The target is a DUF3630 family protein from Alteromonadaceae: MQNLTKEDIQQHAVVNEQSVEIRVALPLTPLKTQQWAEKFCGLFDFKLSETDWGADRFQAVITANKGDTDLQCMLCIEWLCEAIWLEPIGTQQSPSIILNYLIQQ

The starting design is a 72-residue minibinder: SRAIRRERRRFFAALADTVERGEARFDRLIRNAAGGVDRARLERALRRFRRNVKSYTANMNAEYDELERLFP

Modelled complex:
């Protein structure tokens, strides 16, 4: 497993219309994904909850509540599409807000 | 263990269903492509999807092989 770093994520996070893509290596399997997700959340002070597993997919709700920040998004991983991304949850969130949060940590 | 082998069978059955639906979606998109540029892009995406199926299947088989070795 590649060592996941804050800097690597910040350098490879890309906003699109719907989400923030994180263009780093995926955890190889769902069995390794819990550790990956906990590491990611630890790096950016997210709390991980509401995990859901499919054959080729992981998703979880992640939240950050610190200072003036009140951020909620969905962390998603799909292996067959080789994708990791964060989707905003709620009408007060946007991909740009998510990216700004990641960059400031 | 019998529990791990059962879970392995369940996982790969679910994965096969997911792959089948993905292939069907690519087939529909390719059939409905408006032009040759779009069709070529979709065909490249389908080839990438198939490569990913192969490598993901190999990784998951290796994980289940390890689990079955550790918990026979």
């Amino acid at each position: 497993m590649q060592n996941l770093t804050k800097e690597d994520i910040q350098q490879h996070a890309v906003v699109n219309e719907q989400s923030v893509e994180i263009r780093v290596a995926l955890p190889l399997t769902p069995l390794k994904t819990q550790q990956w997700a906990e590491k990611f959340c630890g790096l950016f002070d997210f709390k991980l909850s509401e995990t859901d597993w499919g054959a080729d997919r992981f998703q979880a709700v992640i939240t950050a509540n610190k200072g003036d920040t009140d951020l909620q998004c969905m962390l998603c991983i799909e292996w067959l599409c080789e994708a990791i991304w964060l989707e905003p949850i709620g009408t007060q969130q946007s991909p740009s807000i998510i990216l700004n949060y990641l960059i400031q940590q | 263990s019998r529990a791990i082998r059962r879970e392995r069978r369940r996982f790969f059955a679910a994965l096969a269903d997911t792959v089948e639906r993905g292939e069907a979606r690519f087939d529909r998109l390719i059939r409905n492509a408006a032009g040759g540029v779009d069709r070529a892009r979709l065909e490249r995406a389908l080839r990438r999807f198939r490569r990913n199926v192969k490598s993901y299947t190999a990784n998951m088989n290796a994980e289940y092989d390890e689990l079955e070795r550790l918990f026979p």

The site is built mostly from target loops, which carry Leu28, Gly54 to Asp56, and Trp79 to Cys81, with Pro30 in a helix and Glu82 on a strand. The binder's first helix rests Phe11 and Leu15 on target Ala55, while its second surrounds target Leu80 and reaches across to Pro30. All structures and binding outcomes here are computational estimates; none has been measured.

## Step 1: Thr18Asn/Leu67Met

Does Thr18Asn/Leu67Met gain or lose affinity? It is predicted to lose affinity. Originally, Thr18 in the first helix grazes target Ala55, Asp56 and Leu80, and Leu67 in the second grazes target Leu31. The variant cannot be placed reliably, so the cause is unclear, and the starting design stays.

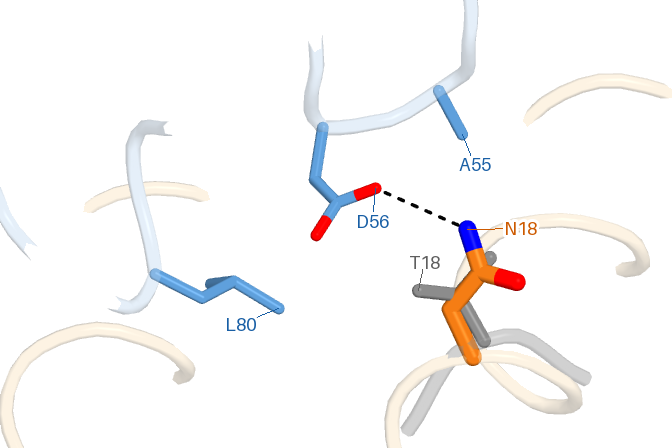
Thr18Asn near target Ala55, Asp56 and Leu80, with the old side chain gray, the new one orange and target residues blue. Here and below, any dashes link polar atoms that lie close in one sampled model; the discussion ignores those that don't recur across predictions.

## Step 2: Val53Tyr/Tyr56Leu

Would skipping Val53Tyr/Tyr56Leu mean missing a better binder? No, predicted binding is about the same, and the pair is left behind. Tyr56, in the second helix, hydrogen-bonds to the target's Ala55 backbone and touches Pro30, Ala55, Asp56, Trp79 and Leu80. Leucine keeps only Pro30, and Tyr53 loosens valine's contact with target Leu80. New contacts from binder Arg48 and Asn52 to target Glu82 may compensate.

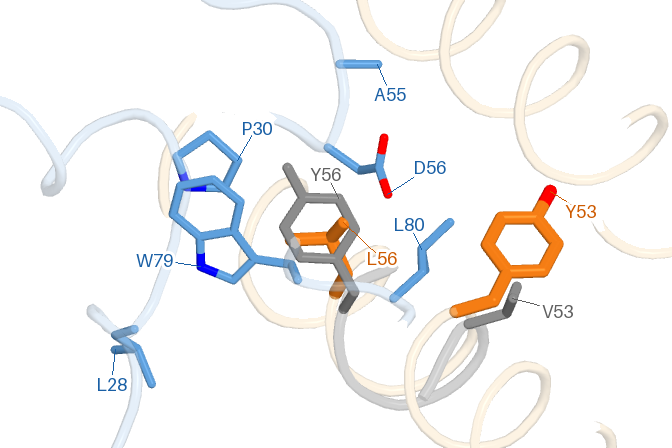
Val53Tyr/Tyr56Leu with target Leu28, Pro30, Ala55, Asp56, Trp79 and Leu80.

## Step 3: Thr18Val/Glu63Tyr

Is binding diminished by Thr18Val/Glu63Tyr? No, predicted binding is enhanced, and both mutations carry forward. In the second helix, Glu63 touches target Thr29 and Leu31, with a hydrogen bond to Thr29 and a salt bridge to Lys32. Tyrosine trades these for target Pro30, plausibly a good exchange because aromatic rings pair well with proline. Val18 only brushes target Asp56 and Leu80. This step cannot separate the two mutations' effects.

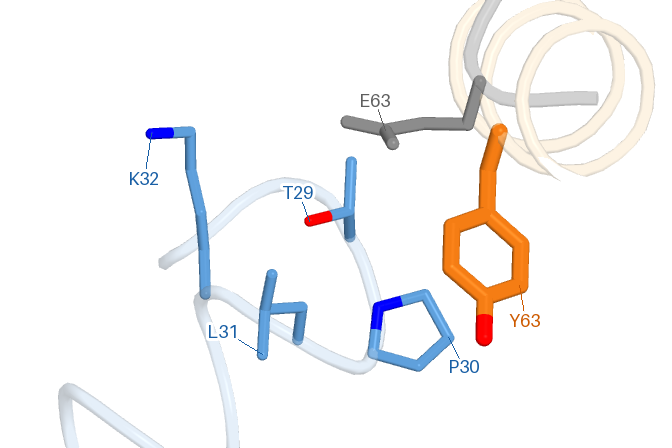
Glu63Tyr beside target Thr29, Pro30, Leu31 and Lys32.

## Step 4: Asp17Arg/Ala33Pro/Asn61Gln

Is Asp17Arg/Ala33Pro/Asn61Gln a help, a hindrance or neither? A help, by the prediction, and all three join the best design so far. None of these positions holds a lasting target contact before or after, and binder Asn52 stops touching target Glu82, so contacts do not explain the gain. Proline might stiffen the binder's loop, or the added positive charge might matter.

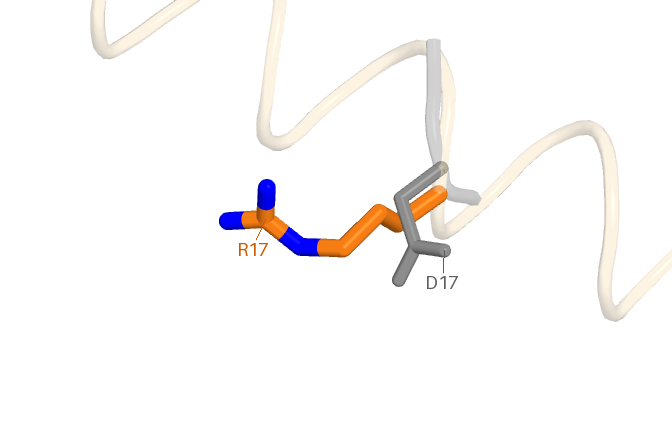
Asp17Arg, with no target residue close enough to draw.

## Step 5: Leu15Val/Tyr56Trp/Asn59Met

How does Leu15Val/Tyr56Trp/Asn59Met stack up against the best design so far? Far behind in predicted binding, with no dependable placement on the target. It shortens Leu15, which rests on target Ala55, and replaces Tyr56 and Asn59, which hydrogen-bond to the target backbone at Ala55 and Leu28 respectively. Tryptophan may be too bulky here, but any of the three could be responsible.

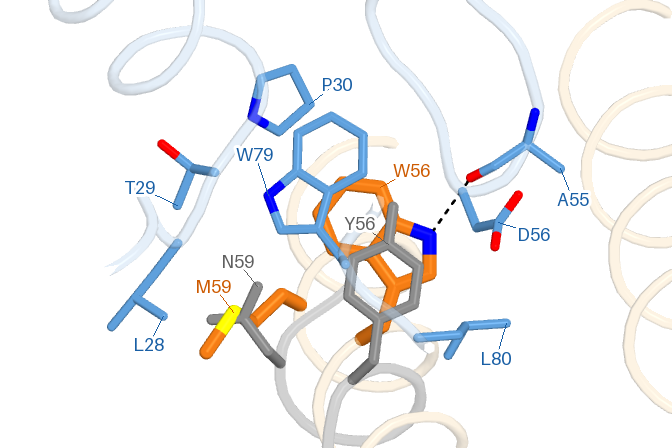
Tyr56Trp/Asn59Met with target residues including Leu28, Ala55, Trp79 and Leu80.

## Step 6: Val18Ile/Tyr56Phe/Tyr63Trp

Does affinity rise or fall with Val18Ile/Tyr56Phe/Tyr63Trp? It is predicted to fall. Ile18 keeps valine's contact with target Asp56, and Trp63 adds target Leu31. Phe56 still lies against target Trp79 and Leu80 but has no hydroxyl to bond to the Ala55 backbone, and binder Leu15 slips off that alanine. These losses may outweigh the extra packing.

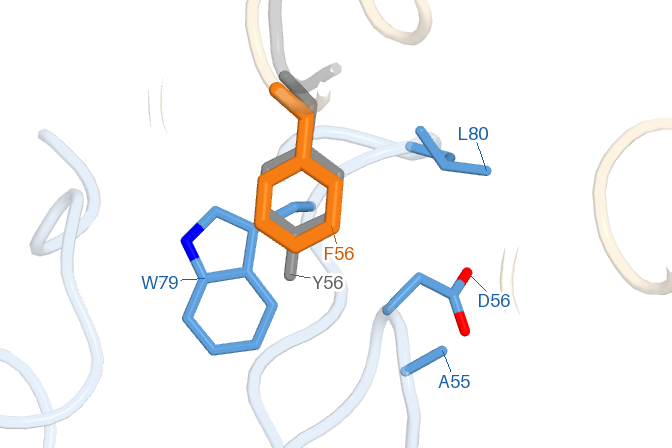
Tyr56Phe among target Ala55, Asp56, Trp79 and Leu80.

## Step 7: Tyr63Glu

Would passing over Tyr63Glu cost us a better binder? No, predicted binding declines. The restored glutamate touches target Thr29 and Leu31 but gives up Pro30. This lone reversal shows that Tyr63 contributes in its own right, probably by covering the proline's nonpolar ring.

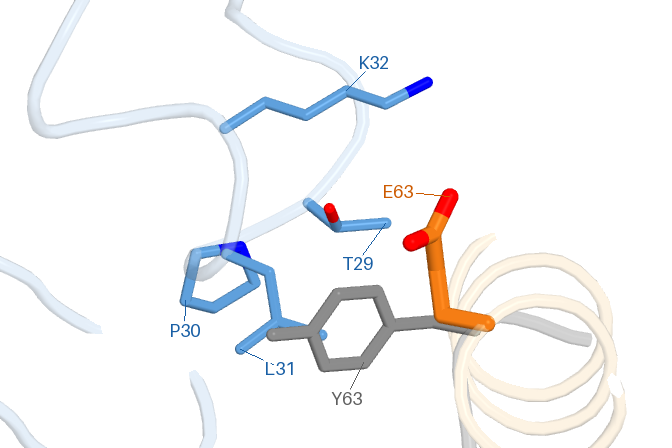
Tyr63Glu beside target Thr29, Pro30, Leu31 and Lys32.

## Step 8: Ala14Tyr/Phe49Ile/Asn59Phe

Does Ala14Tyr/Phe49Ile/Asn59Phe diminish binding? Yes, predicted binding drops sharply, and no credible complex emerges. A large ring replaces Ala14 at the edge of target Ala55, Phe49's ring is taken from target Leu80, and phenylalanine cannot reproduce Asn59's side-chain hydrogen bonding near target Leu28. Each is a possible cause.

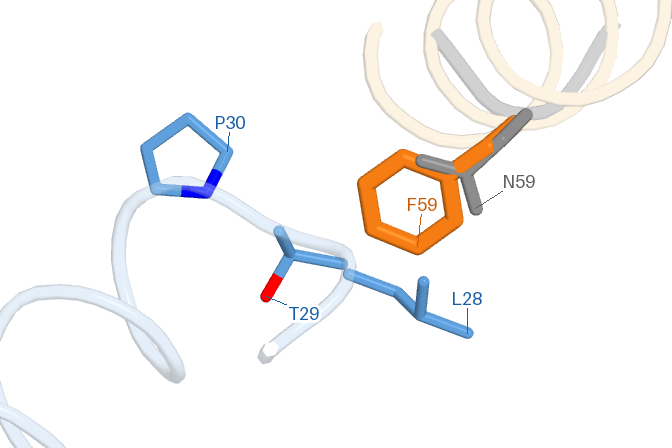
Asn59Phe, laid onto the earlier design's pose, near target Leu28, Thr29 and Pro30.

## Step 9: Asn52Arg

What is the verdict on Asn52Arg: help, hindrance or neither? A hindrance to predicted binding. Arginine keeps asparagine's hydrogen bond to the target's Leu80 backbone and adds a salt bridge to Glu82, but binder Leu15 loses target Ala55. Accommodating the long, flexible side chain may cost more than the charge pair returns.

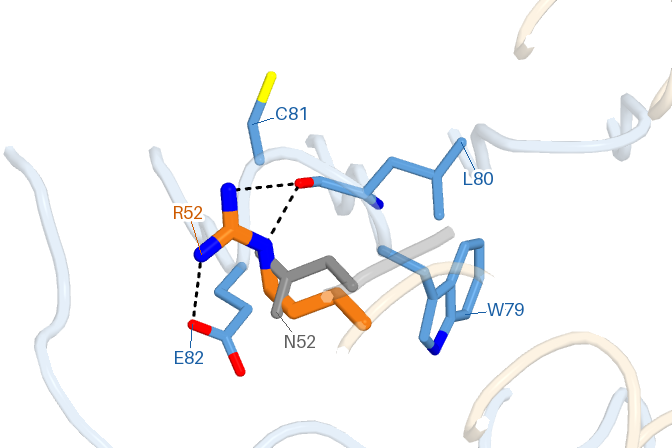
Asn52Arg with target Trp79, Leu80, Cys81 and Glu82.

## Step 10: Val18Ala/Tyr63Arg

Where does Val18Ala/Tyr63Arg stand against the best design so far? Far behind in computed binding, and its position on the target is uncertain. Alanine offers less surface than Val18 puts against target Asp56, and arginine replaces the ring on target Thr29 and Pro30. Two separate patches may weaken at once.

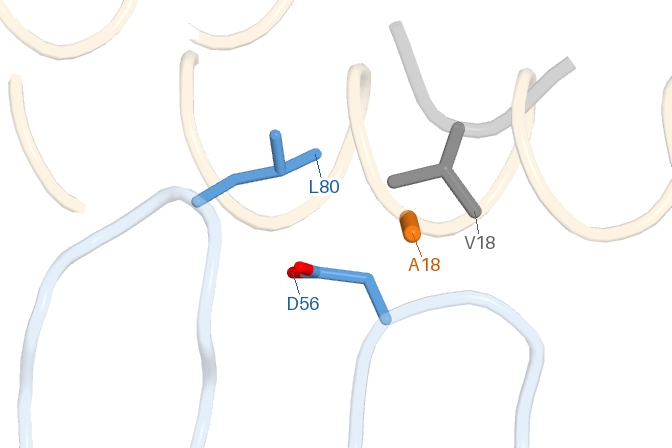
Val18Ala near target Asp56 and Leu80.

## Step 11: Ala14Ile/Phe49Val/Asn59Phe

Does Ala14Ile/Phe49Val/Asn59Phe gain or lose affinity? It is expected to lose a great deal, and it cannot be positioned reliably. As in step 8, bulk is added near target Ala55, while Phe49's ring on target Leu80 and Asn59's bond to target Leu28 are removed. The same positions change together, so the blame remains unresolved.

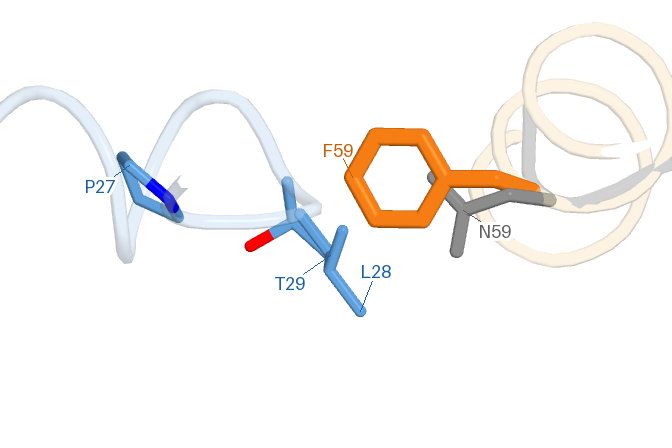
Asn59Phe, laid onto the earlier design's pose, near target Pro27, Leu28 and Thr29.

## Step 12: Ala14Asp

Would leaving out Ala14Asp mean missing a better binder? No, it is predicted to bind about the same, so Ala14 stays. Aspartate skims target Ala55 just as alanine does, and binder Asn52 regains contact with target Glu82. This edge position seems to tolerate a small charged side chain.

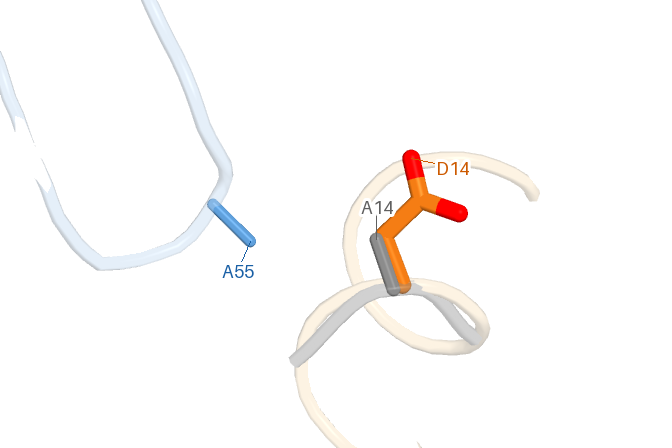
Ala14Asp next to target Ala55.

## Step 13: Glu20Ala/Ser55Ala

Is binding diminished with Glu20Ala/Ser55Ala? No, modelled binding is essentially unchanged, and neither mutation is kept. Binder Glu20 and Ser55 have no consistent contact with the target, nor do the alanines, which probably explains why trimming them matters so little.

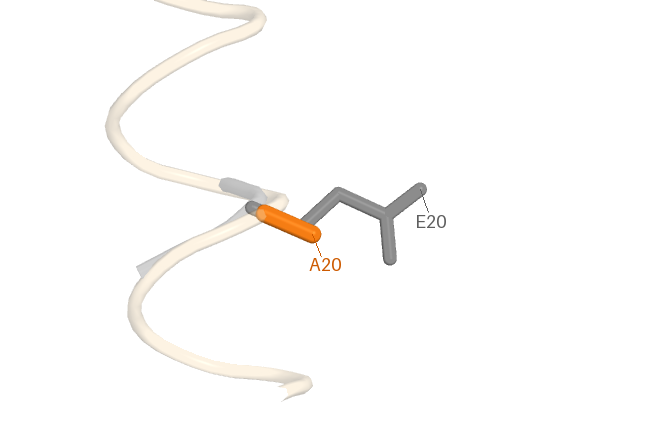
Glu20Ala, with no target residue near enough to show.

## Step 14: Leu15Ile/Val53Tyr

Does Leu15Ile/Val53Tyr help, hinder or do neither? Neither, really, in the prediction, so the pair is set aside. Ile15 extends leucine's contact with target Ala55 to Asp56 and Leu80, while Tyr53 leans on target Leu80 as valine does. Touching more residues does not necessarily improve a design.

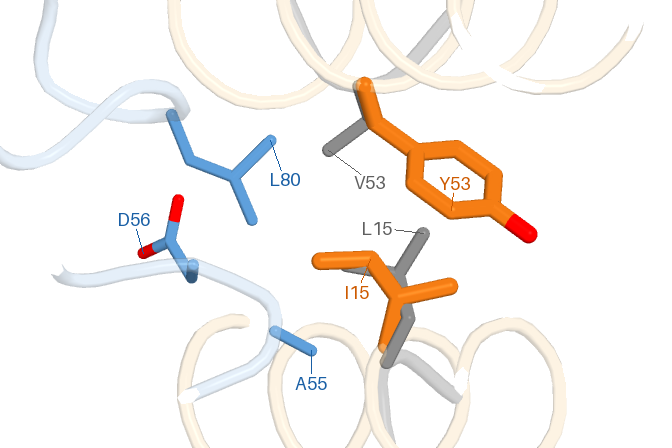
Leu15Ile/Val53Tyr around target Ala55, Asp56 and Leu80.

## Step 15: Tyr56His

How does Tyr56His compare with the best design so far? It is far ahead in predicted binding and takes over. Like tyrosine, histidine hydrogen-bonds to the target's Ala55 backbone and sits against Trp79 and Leu80. Elsewhere, binder Asn52 now touches and hydrogen-bonds to target Glu82, while binder Tyr63 leaves target Thr29. A smaller ring that still donates a hydrogen bond may let the second helix settle more favorably.

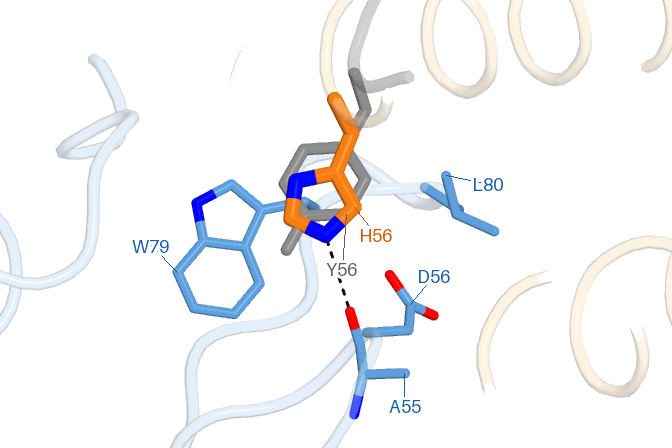
Tyr56His among target Ala55, Asp56, Trp79 and Leu80.

## Step 16: Arg17Asn/Arg48Ile/Asn59Arg

Is affinity gained or lost with Arg17Asn/Arg48Ile/Asn59Arg? A large loss is predicted. Isoleucine removes Arg48's salt bridge to target Glu82, and binder Asn52 loses its hydrogen bond there too. Arg59 meets target Leu28 more fully than asparagine does, while position 17 stays out of contact. Depriving the glutamate of its polar partners is a likely cause, though not an isolated one.

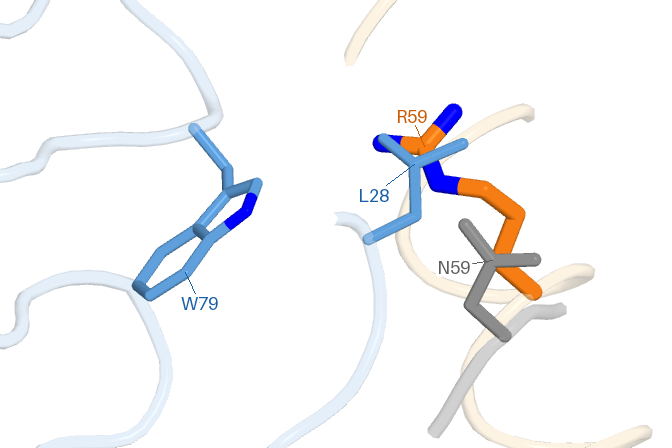
Asn59Arg near target Leu28 and Trp79.

## Step 17: Arg48Ala/Tyr63Ile

Would dropping Arg48Ala/Tyr63Ile mean overlooking a better binder? No, predicted binding declines steeply. Ala48 cannot form the salt bridge to target Glu82, and Ile63 only grazes the target Pro30 that tyrosine covers. The binder seems to loosen its hold at both ends of the site.

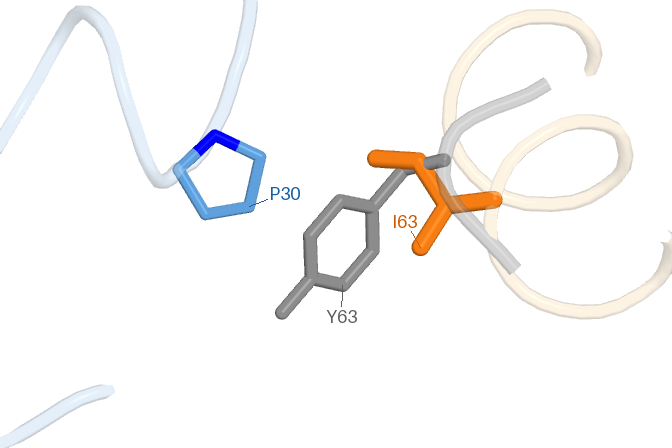
Tyr63Ile beside target Pro30.

## Step 18: Phe11Tyr/Leu15Met/Val19Leu

Does Phe11Tyr/Leu15Met/Val19Leu diminish binding? Yes, greatly, according to the prediction. Tyr11 adds a hydrogen bond to the target's Ala55 backbone, and Met15 reaches beyond that alanine to target Asp56 and Leu80. However, Leu19 loses valine's faint contact with target Leu80, and binder His56 comes off that leucine too. A bulkier first helix may disturb the seating of the second.

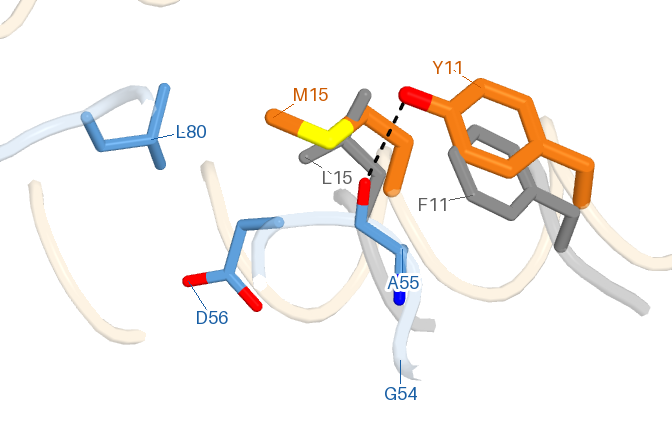
Phe11Tyr/Leu15Met with target Gly54, Ala55, Asp56 and Leu80.

## Step 19: Phe11Leu/Asn52Phe/Val53Leu

Is Phe11Leu/Asn52Phe/Val53Leu a help, a hindrance or neither? A major hindrance to predicted binding, leaving no trustworthy model of the complex. Phenylalanine lacks the amide that Asn52 offers to the target's Leu80 backbone and Glu82. That may be decisive, but the two leucines also reshape the surfaces facing target Ala55 and Leu80.

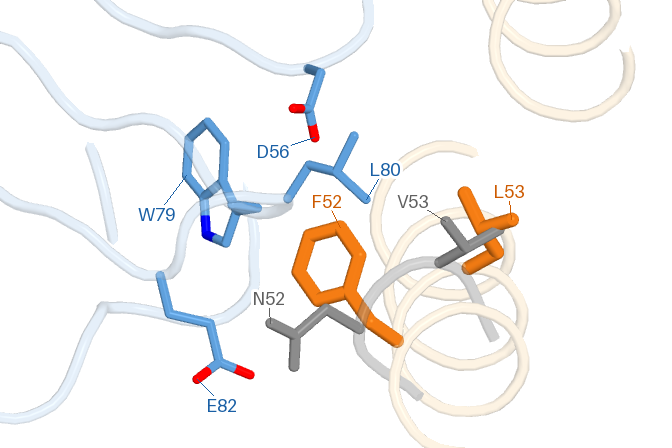
Asn52Phe/Val53Leu with target Asp56, Trp79, Leu80 and Glu82.

## What this target wants

The best design overall carries Asp17Arg/Thr18Val/Ala33Pro/Tyr56His/Asn61Gln/Glu63Tyr and is predicted to bind far better than the start, with a confidently modelled interface: SRAIRRERRRFFAALARVVERGEARFDRLIRNPAGGVDRARLERALRRFRRNVKSHTANMQAYYDELERLFP

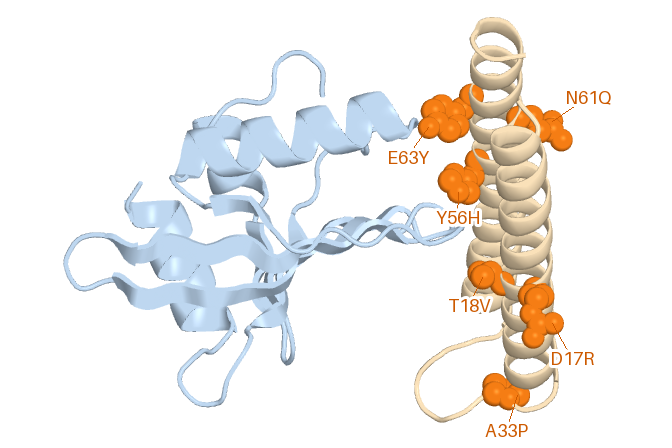
The final complex, with the target pale blue, the binder pale orange and side chains that differ from the start as orange spheres.

The predictions favor a compact, hydrogen-bonding ring at binder position 56, where histidine reaches the target's Ala55 backbone while lying against Trp79 and Leu80. They prefer asparagine to arginine at 52, linking the target's Leu80 backbone and Glu82, and tyrosine to glutamate at 63, over target Pro30. Single mutations support all three choices.

The rest is inferred from contacts and combined mutations. The favored binder places positively charged Arg48 opposite target Glu82 and packs nonpolar side chains around the site: Phe11 and Leu15 on target Ala55, Val18 on target Asp56, Phe49 and Val53 on target Leu80, and Met60 on target Pro30.

The predictions argue against taking polar partners from target Glu82, uncovering target Pro30, or enlarging several first-helix residues at the interface together. An extra salt bridge or hydrogen bond can come with weaker predicted binding, so check which existing contacts are lost when a new one appears.